# Side-chain changes in a minibinder against Soj

A leucine on a surface loop lies at the centre of the site examined here on the sporulation initiation inhibitor protein Soj from Bacillota. Nonpolar side chains from neighbouring helices adjoin it, and charged residues line the edges.

Target sequence: MCRVIAVANQKGGVSKTTTSINLGVALVRLGKRVALVDADPQGHLTLGLGFPKKIRVSLKNMMENIIMGMEFDPMEAVLRHKEGIDVIPSNKMLTGTDLSLITVENREKVLKEYLELLEDNYDYIIIDCMPSLGMLTINALSAADSVLIPVQPQYYAADGLVELLSVVKGIKQRFNPGLEIEGILFTMDSSRYNNSKRNKQAVKMAYGKEMRIFEKSIPRSEAIAETASEGVSIFAYDSRSKGAKSYAELAEEVLNHA

Starting minibinder, 87 residues: MKKEEAKKIFYKLFKSYYQGDKDLALFFADFLAENSLNRMKNHPDLSREELEEELRDFLKDNKFPDELIEEIIDLWKEVYDKYKEDQ

Structure prediction before any mutation:
């Protein structure tokens, strides 16, 4: 059974793409078949795994094929990364898809229909969401079984979640009744500062009774920050790092809840 | 002003914009009504102009067309005025 997880964060958030990559590779390392979907026109997940800027066949093309009702190979856009994870790439051409979806019947379901064509190939599909409210984000959350929310433990973290959680609630109510919160994940954490502890506690007090807050946080790490330039996950970059261990433990939490 | 009153103000605009799609119109109307009223309630320190600019920036960041943004702002002003009448 394929599980679709959207990774979404609030504006100005960091680590959504890092989380998508490293959770995905951690699940591969646990023996799972995983595809990553780059649903952000900036293409940061695609570039962060070392794929070129000039990609002829991308998520845009797959969604257009669904819109036009064409027969096509759903695997045509899939790129294989050397760490054993598959990627459906993005580039700036995906920006035009928001506009073309406005006039399409069932416009919120286009990505879901595409991913259904892939579900027999994967145990997990992870969607790296665009951090703005638009048709791409509505499509990602409409296609997902759950949303995982990376949060930096800053003073305004609890307030910054309000808008995103309102969007998730609206999607659940209108388009995807099965949508759940996978969990809130603290990222770029520094346990040396009392402010980080207080800010995490504020989020736990505000939301901890309504949704899971993952036990393991992802530390602030120069190794994690450097992985995008190398085009690899934290596991290939430095498998003994605290970051690699933290993402491995996150993947165990995700696997045991499925 | 209650959320359901504000929602009704936004709903007809989004229903027209999304070509009669009730669920999409309700989604955006719900979001804007809740967001607007919460911002007004939780930030009495912000002026009308500051809240208006905040909403305009949010809509631009979310790629709404300029014409739609201005229609949303015009309706938001009606919501704001009715909110202040109730205070």
């Amino acid at each position: 059974m394929c599980r679709v997880i959207a990774v979404a964060n609030q504006k100005g958030g960091v680590s959504k793409t890092t989380t998508s990559i490293n959770l995905g590779v951690a699940l591969v390392r646990l023996g799972k078949r995983v595809a990553l979907v780059d649903a952000d026109p900036q293409g940061h997940l695609t570039l962060g795994l070392g794929f070129p800027k000039k990609i002829r066949v991308s998520l845009k093309n797959m969604m257009e094929n669904i819109i036009m009702g064409m027969e096509f190979d759903p695997m045509e856009a899939v790129l294989r990364h050397k760490e054993g994870i598959d990627v459906i790439p993005s580039n700036k051409m995906l920006t035009g898809t928001d506009l073309s979806l406005i006039t399409v019947e069932n416009r919120e379901k286009v990505l879901k229909e595409y991913l259904e064509l892939l579900e027999d190939n994967y145990d997990y599909i992870i969607i790296d969401c665009m951090p703005s409210l638009g048709m791409l984000t509505i499509n990602a959350l409409s296609a997902a079984d759950s949303v995982l929310i990376p949060v930096q433990p800053q003073y305004y973290a609890a307030d910054g979640l309000v808008e995103l959680l309102s969007v998730v609630k609206g999607i659940k109510q209108r388009f995807n009744p099965g949508l759940e919160i996978e969990g809130i994940l603290f990222t770029m954490d520094s346990s040396r500062y009392n402010n980080s502890k207080r800010n995490k506690q504020a989020v736990k007090m505000a939301y901890g009774k309504e949704m899971r807050i993952f036990e393991k946080s992802i530390p602030r790490s120069e190794a994690i920050a450097e992985t995008a330039s190398e085009g690899v996950s934290i596991f290939a970059y430095d498998s003994r790092s605290k970051g690699a261990k933290s993402y491995a433990e996150l993947a165990e939490e995700v696997l045991n809840h499925a | 002003m209650k959320k359901e009153e504000a929602k009704k103000i936004f709903y007809k605009l989004f229903k027209s914009y999304y070509q009669g799609d009730k669920d999409l119109a309700l989604f955006f109307a719900d979001f804007l009504a809740e967001n607007s009223l919460n911002r007004m309630k939780n930030h009495p320190d912000l002026s009308r102009e500051e809240l208006e600019e905040e909403l305009r920036d949010f809509l631009k960041d979310n790629k709404f067309p300029d014409e739609l943004i201005e229609e949303i702002i015009d309706l938001w002003k009606e919501v704001y005025d009715k909110y202040k009448e109730d205070q």

No binding measurements entered this work, and every structure and outcome was computed.

In the starting model, the binder's second helix laid Leu24, Phe27, Phe28 and Phe31 across a nonpolar patch that included target Leu133, Met135, Ile138, Val167, Ile171 and Phe175. Binder Phe58 and Asn62, on the third helix, also met Leu133, the central leucine. At the edge, binder Tyr17 and Tyr18 rested on target Ile102, and binder Asp21 formed a salt bridge with target Arg107. Each design was made from the best one so far, called the incumbent, and compared with it.

## 1. L26E/N35Q

The prediction for L26E/N35Q was that binding stayed flat. On the binder's second helix, Leu26 had rested against target Arg174, and glutamate kept that contact while adding a salt bridge. Binder Gln35, like the asparagine before it, only grazed target Glu163. An ion pair at the rim may gain little over leaving both charges in water. The starting design remained the incumbent.

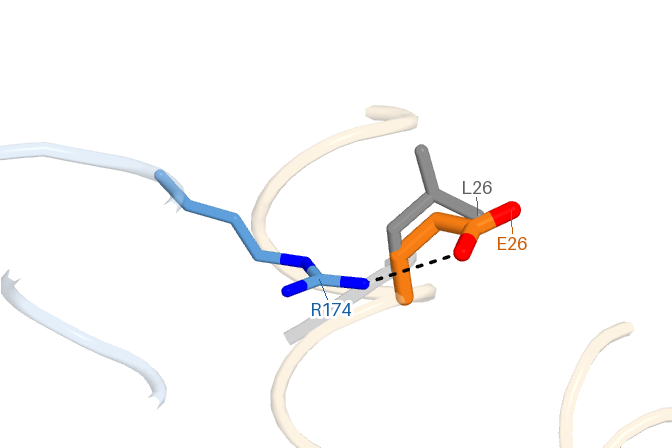
L26E is shown beside target Arg174, with the old side chain gray, the new one orange and the target blue. Dashes in these pictures mark polar contacts in a single prediction; a bond that most other predictions lack is treated as absent in the text.

## 2. D23F/N35K

Predicted engagement of the target by the D23F/N35K variant waned sharply. Binder Asp23 had lain against target Phe175, and binder Asn35 had brushed target Glu163. The variant could not be placed reliably, so no contacts explained the loss, and neither second-helix change could be singled out. Both were dropped.

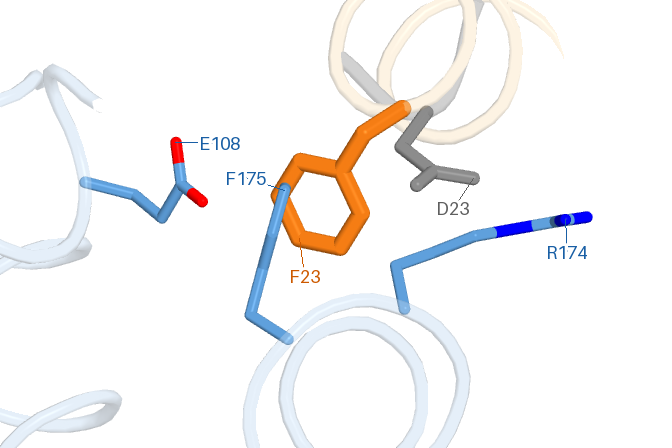
D23F is overlaid on the earlier design's pose, near target Glu108, Arg174 and Phe175.

## 3. L26F/N62D

According to the prediction, L26F/N62D made the binder worse at holding the target. Binder Phe26 still met target Arg174. On the third helix, Asp62 kept the asparagine's hydrogen bond to the backbone of target Leu133, touched target Ser132 and formed a salt bridge with target Lys11, which binder Phe58 now also reached. These added contacts did not explain the decline, although partly burying a carboxylate may have cost more than the bridge returned. The incumbent stood.

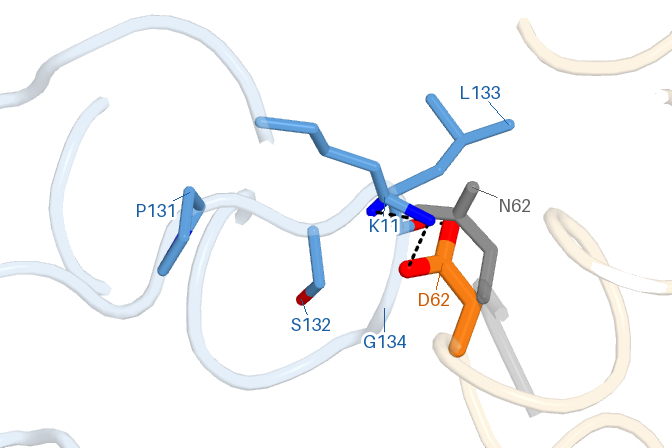
N62D is shown with target Lys11 and the loop from Pro131 to Gly134.

## 4. F28W/F31N

For F28W/F31N, computed binding went down. Binder Phe28 had covered target Leu133 and Ile138, while binder Phe31 had spanned target Leu133, Ser166 and Val167. The variant's position on the target was uncertain. Tryptophan may have crowded the patch, or asparagine may have left it poorly covered, but the pair did not separate these possibilities. Neither change was kept.

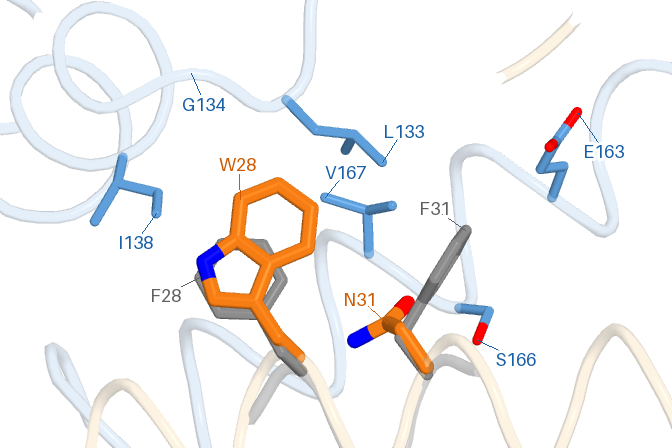
F28W and F31N are shown among target Leu133, Ile138, Ser166 and Val167.

## 5. L26E

Modelled engagement of the target by the L26E variant persisted essentially unchanged. Glutamate again preserved the leucine's contact with target Arg174 and added a salt bridge. Its neutrality alone suggested that design 1 had not concealed two opposing effects. The incumbent retained Leu26.

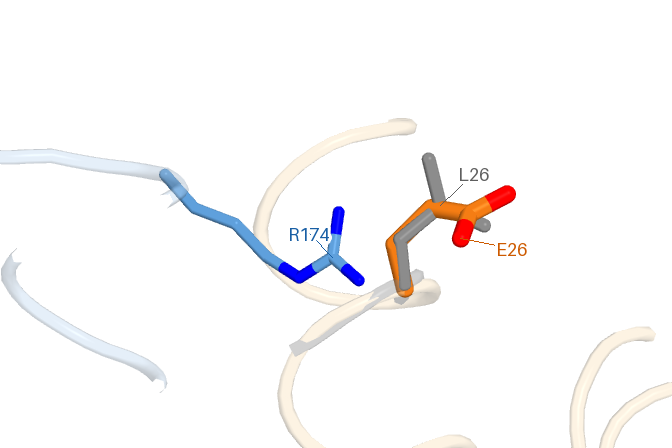
L26E is shown next to target Arg174.

## 6. F27Y

F27Y was predicted to leave the binder about as good at holding the target. Like the phenylalanine, binder Tyr27 sat against target Ile138, Gly170, Ile171 and Phe175, though it lost target Leu133. Elsewhere, binder Tyr18 gained a backbone hydrogen bond with target Arg107. Keeping the aromatic ring apparently preserved the packing that mattered. The change was not adopted.

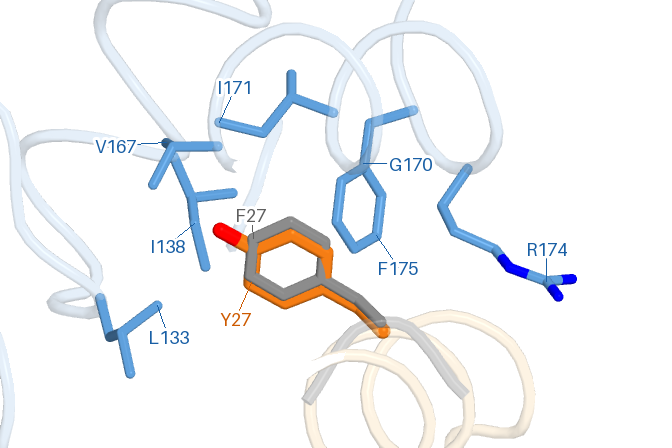
F27Y is shown among target Leu133, Ile138, Gly170, Ile171 and Phe175.

## 7. L24K/D30S

The prediction for L24K/D30S was that binding fell steeply. Binder Leu24 had nestled among target Arg107, Met135 and Phe175, whereas binder Asp30 had scarcely reached target Gln173. No dependable complex emerged. A lysine in nonpolar surroundings beside an arginine was a plausible cause, although it was not tested alone. Both changes were discarded.

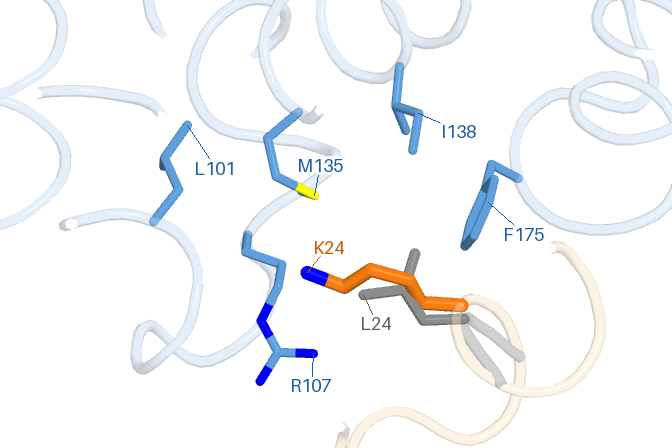
L24K is overlaid on the earlier design's pose, near target Arg107, Met135 and Phe175.

## 8. Y18L/F27I

Engagement of the target by the Y18L/F27I variant waned in the model. On the binder's first helix, Leu18 gave up the tyrosine's contact with target Ile102 and made a backbone hydrogen bond with target Arg107. Binder Ile27 kept target Gly170, Ile171 and Phe175 and added Arg174, but no longer reached Leu133 or Ile138.

Binder Asp30, Glu34 and Asn35 gained contacts with target Ser166, Val162 and Glu163, respectively. These apparently failed to make up for the lost rings, either of which could have mattered. The incumbent stayed in place.

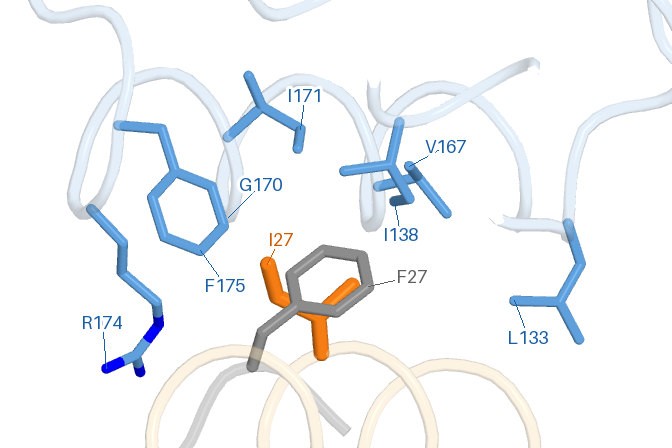
F27I is shown with target Leu133, Ile138, Ile171, Arg174 and Phe175.

## 9. F31I/F64L

According to the prediction, F31I/F64L made the binder little different at holding the target. Binder Ile31 kept target Val167 but lost Leu133 and Ser166. In a binder loop, Phe64 had only skimmed target Leu133, and leucine made no lasting contact. Neither ring seemed essential in this background when a nonpolar residue replaced it. The incumbent kept both phenylalanines.

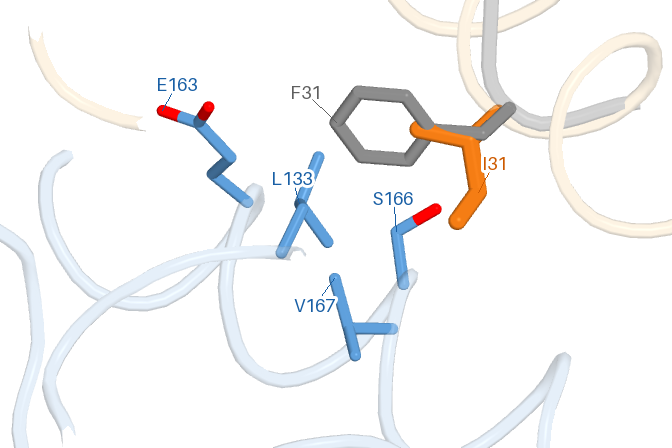
F31I is shown with target Leu133, Glu163, Ser166 and Val167.

## 10. F27V/F64V

For F27V/F64V, computed binding went far down. The variant had no trustworthy placement. Valine was probably too short to stretch from target Leu133 to Phe175 as binder Phe27 had done. Binder Phe64 had less contact to lose, but a contribution from that change could not be excluded. Neither was carried forward.

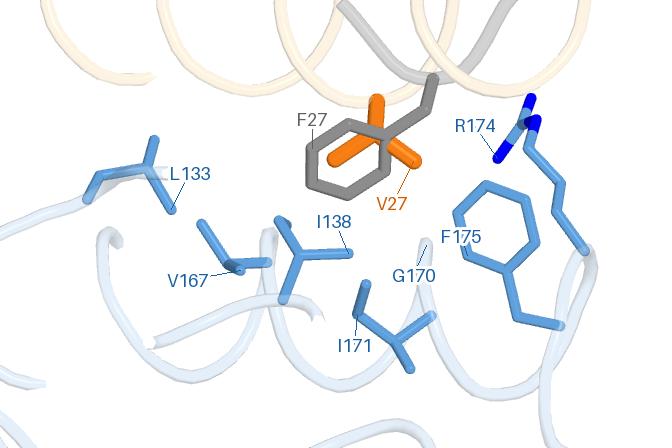
F27V is shown among target Leu133, Ile138, Ile171 and Phe175.

## 11. L24Y

Predicted engagement of the target by the L24Y variant weakened. Binder Tyr24 kept target Met135 and Phe175 and reached Ile138, but lost the leucine's contact with target Arg107. Binder Tyr17 also came away from target Ile102. The larger side chain may have displaced this end of the binder, and Leu24 was retained.

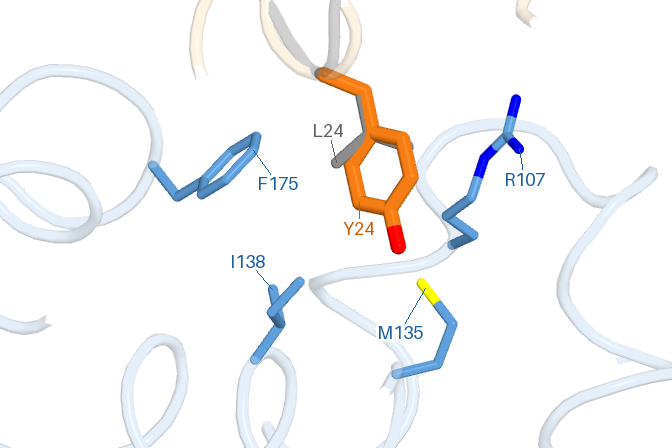
L24Y is shown with target Arg107, Met135, Ile138 and Phe175.

## 12. N38R

N38R was predicted to make the binder better at holding the target. Binder Asn38, far along the second helix, had made no stable contact, whereas arginine lay against target Val162. Neighbouring binder Arg39 gained a salt bridge with target Asp159, while binder Tyr17 lost target Ile102. A long, positive side chain plausibly suited this area, where a valine sits between acidic residues. The variant became the incumbent.

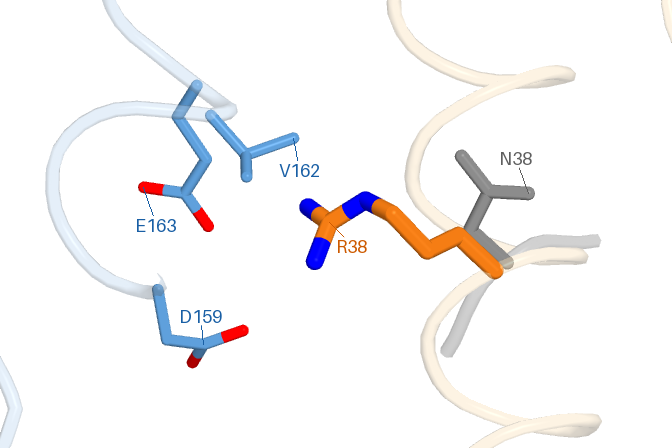
N38R is shown with target Asp159, Val162 and Glu163.

## 13. F27R

The prediction for F27R was that binding dropped sharply. In the incumbent, Phe27 had contacted target Ile138, Val167, Gly170, Ile171 and Phe175. With arginine there, no reliable arrangement was found. This single change implicated position 27 directly, probably because it put a positive charge into a nonpolar hollow near target Arg174. It was rejected.

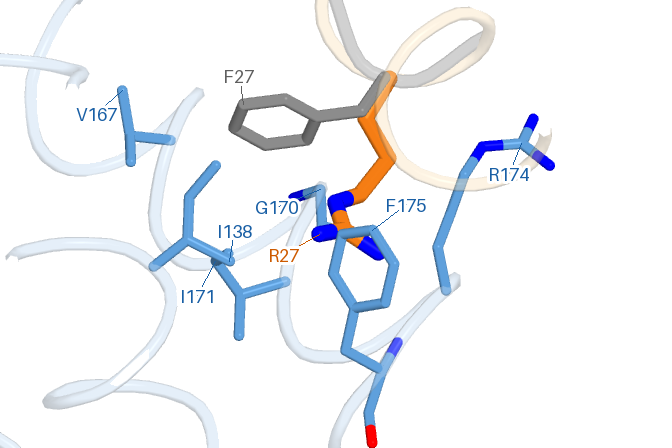
F27R is overlaid on the earlier design's pose, among target Ile138, Ile171, Arg174 and Phe175.

## 14. Y18E/D61W

Modelled engagement of the target by the Y18E/D61W variant waned greatly. Binder Tyr18 had lightly touched target Arg107, and glutamate held no persistent contact. On the third helix, Trp61 kept the aspartate's contact with target Lys11 and added target Met130. Binder Asp23 gained a salt bridge with target Arg174, and binder Phe27 regained target Leu133. The contacts did not account for so large a loss, and the incumbent was unchanged.

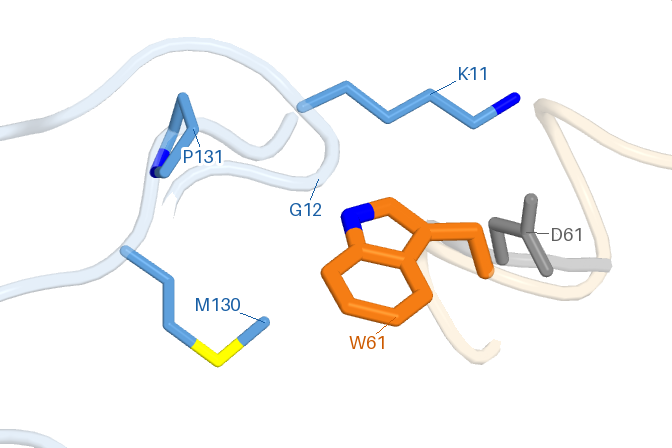
D61W is shown with target Lys11, Gly12, Met130 and Pro131.

## 15. K15L/F28Y

According to the prediction, K15L/F28Y improved the binder's hold on the target. Position 15, on the binder's first helix, made no consistent contact before or after. Binder Tyr28 stayed against target Ile138 and added a hydrogen bond to the backbone of target Leu133. Binder Tyr17 returned to target Ile102, and binder Lys63 met target Ser132.

Loops often leave backbone groups free to pair with a hydroxyl, making the tyrosine a plausible contributor, though neither change was isolated. Both joined N38R in the new incumbent.

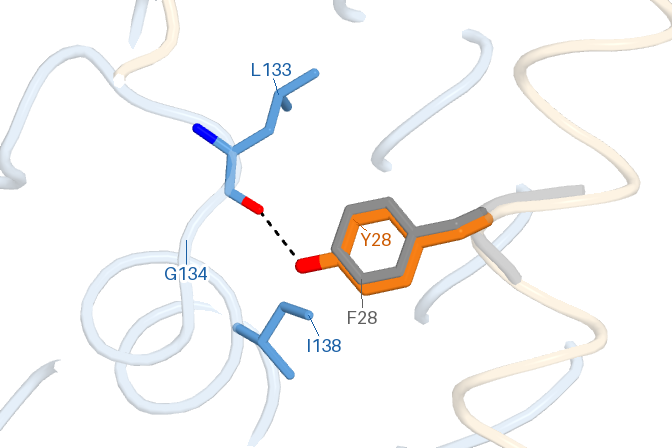
F28Y is shown with target Leu133, Gly134 and Ile138.

## 16. R38K

For R38K, computed binding declined. Lysine only grazed target Val162, against which the arginine had rested. Binder Phe27 also lost target Val167, and binder Lys63 lost target Met130 and Ser132. Positive charge alone thus appeared insufficient, and arginine's reach or flat guanidinium group may have mattered. The incumbent kept Arg38.

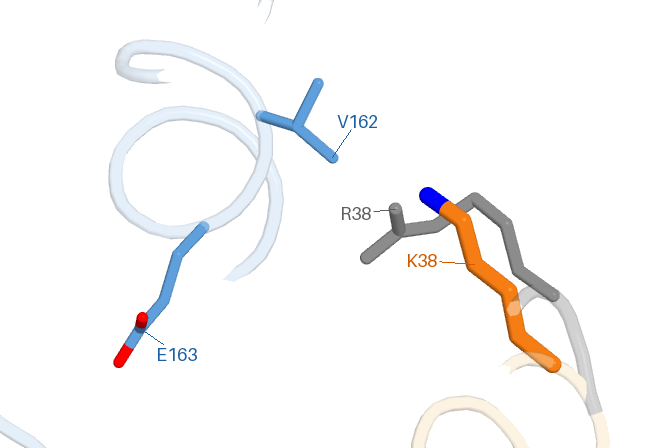
R38K is shown beside target Val162 and Glu163.

## 17. N62G/K63Y

Predicted engagement of the target by the N62G/K63Y variant intensified. Binder Asn62 had lain against target Ser132 and Leu133, sharing a backbone hydrogen bond with the latter, whereas glycine merely brushed target Ser132 and Gly134. In the adjoining binder loop, Tyr63 kept the lysine's contact with target Met130, exchanged Ser132 for Pro41 and Thr95, and formed a hydrogen bond with target Gln42.

Binder Tyr18 left target Ile102 to rest on Arg107 and hydrogen-bond with Asp98. Binder Phe27 traded target Val167 for Leu133, and binder Leu24 lost target Met135. Glycine's flexibility may have helped the tyrosine reach new surface, but their shares were not separated. Both changes were kept.

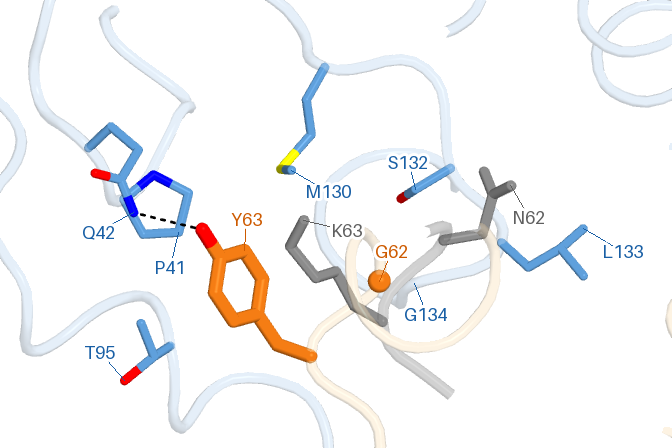
N62G and K63Y are shown with target Pro41, Gln42, Thr95, Met130, Ser132 and Leu133.

## The resulting design and the site's preferences

The best design overall carried K15L/F28Y/N38R/N62G/K63Y. Its predicted binding was far better than that of the start, and its interface was modelled with confidence.

Final sequence: MKKEEAKKIFYKLFLSYYQGDKDLALFYADFLAENSLRRMKNHPDLSREELEEELRDFLKDGYFPDELIEEIIDLWKEVYDKYKEDQ

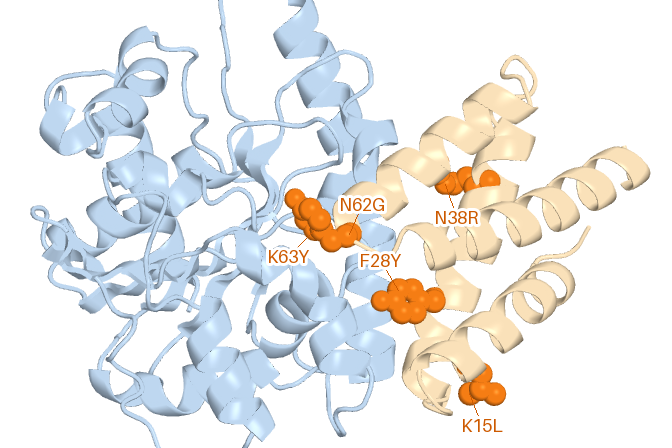
The whole final complex is shown with the target pale blue, the binder pale orange and the side chains that differ from the start as orange spheres.

The predictions favored a nonpolar helix face over target Leu133, Ile138, Ile171 and Phe175. Binder position 27 did best with phenylalanine or tyrosine, and position 24 with leucine. Position 31 tolerated isoleucine in a paired change. Tyrosine at binder position 28, also introduced in a pair, combined packing with a hydrogen bond to the target's backbone.

Around this core, the predictions favored binder Arg38, which in the final model lay on target Val162 and formed a salt bridge with target Asp159. They also favored binder Gly62 and Tyr63 together, with the ring reaching target Pro41, Gln42, Thr95 and Met130.

The models argued against arginine at binder position 27, tyrosine at 24 and lysine in place of Arg38. Paired changes also cast doubt on small branched residues at 27, lysine at 24, and Trp28 combined with Asn31. An extra salt bridge from position 26 brought no predicted benefit, and added contacts alone were a poor guide to improvement.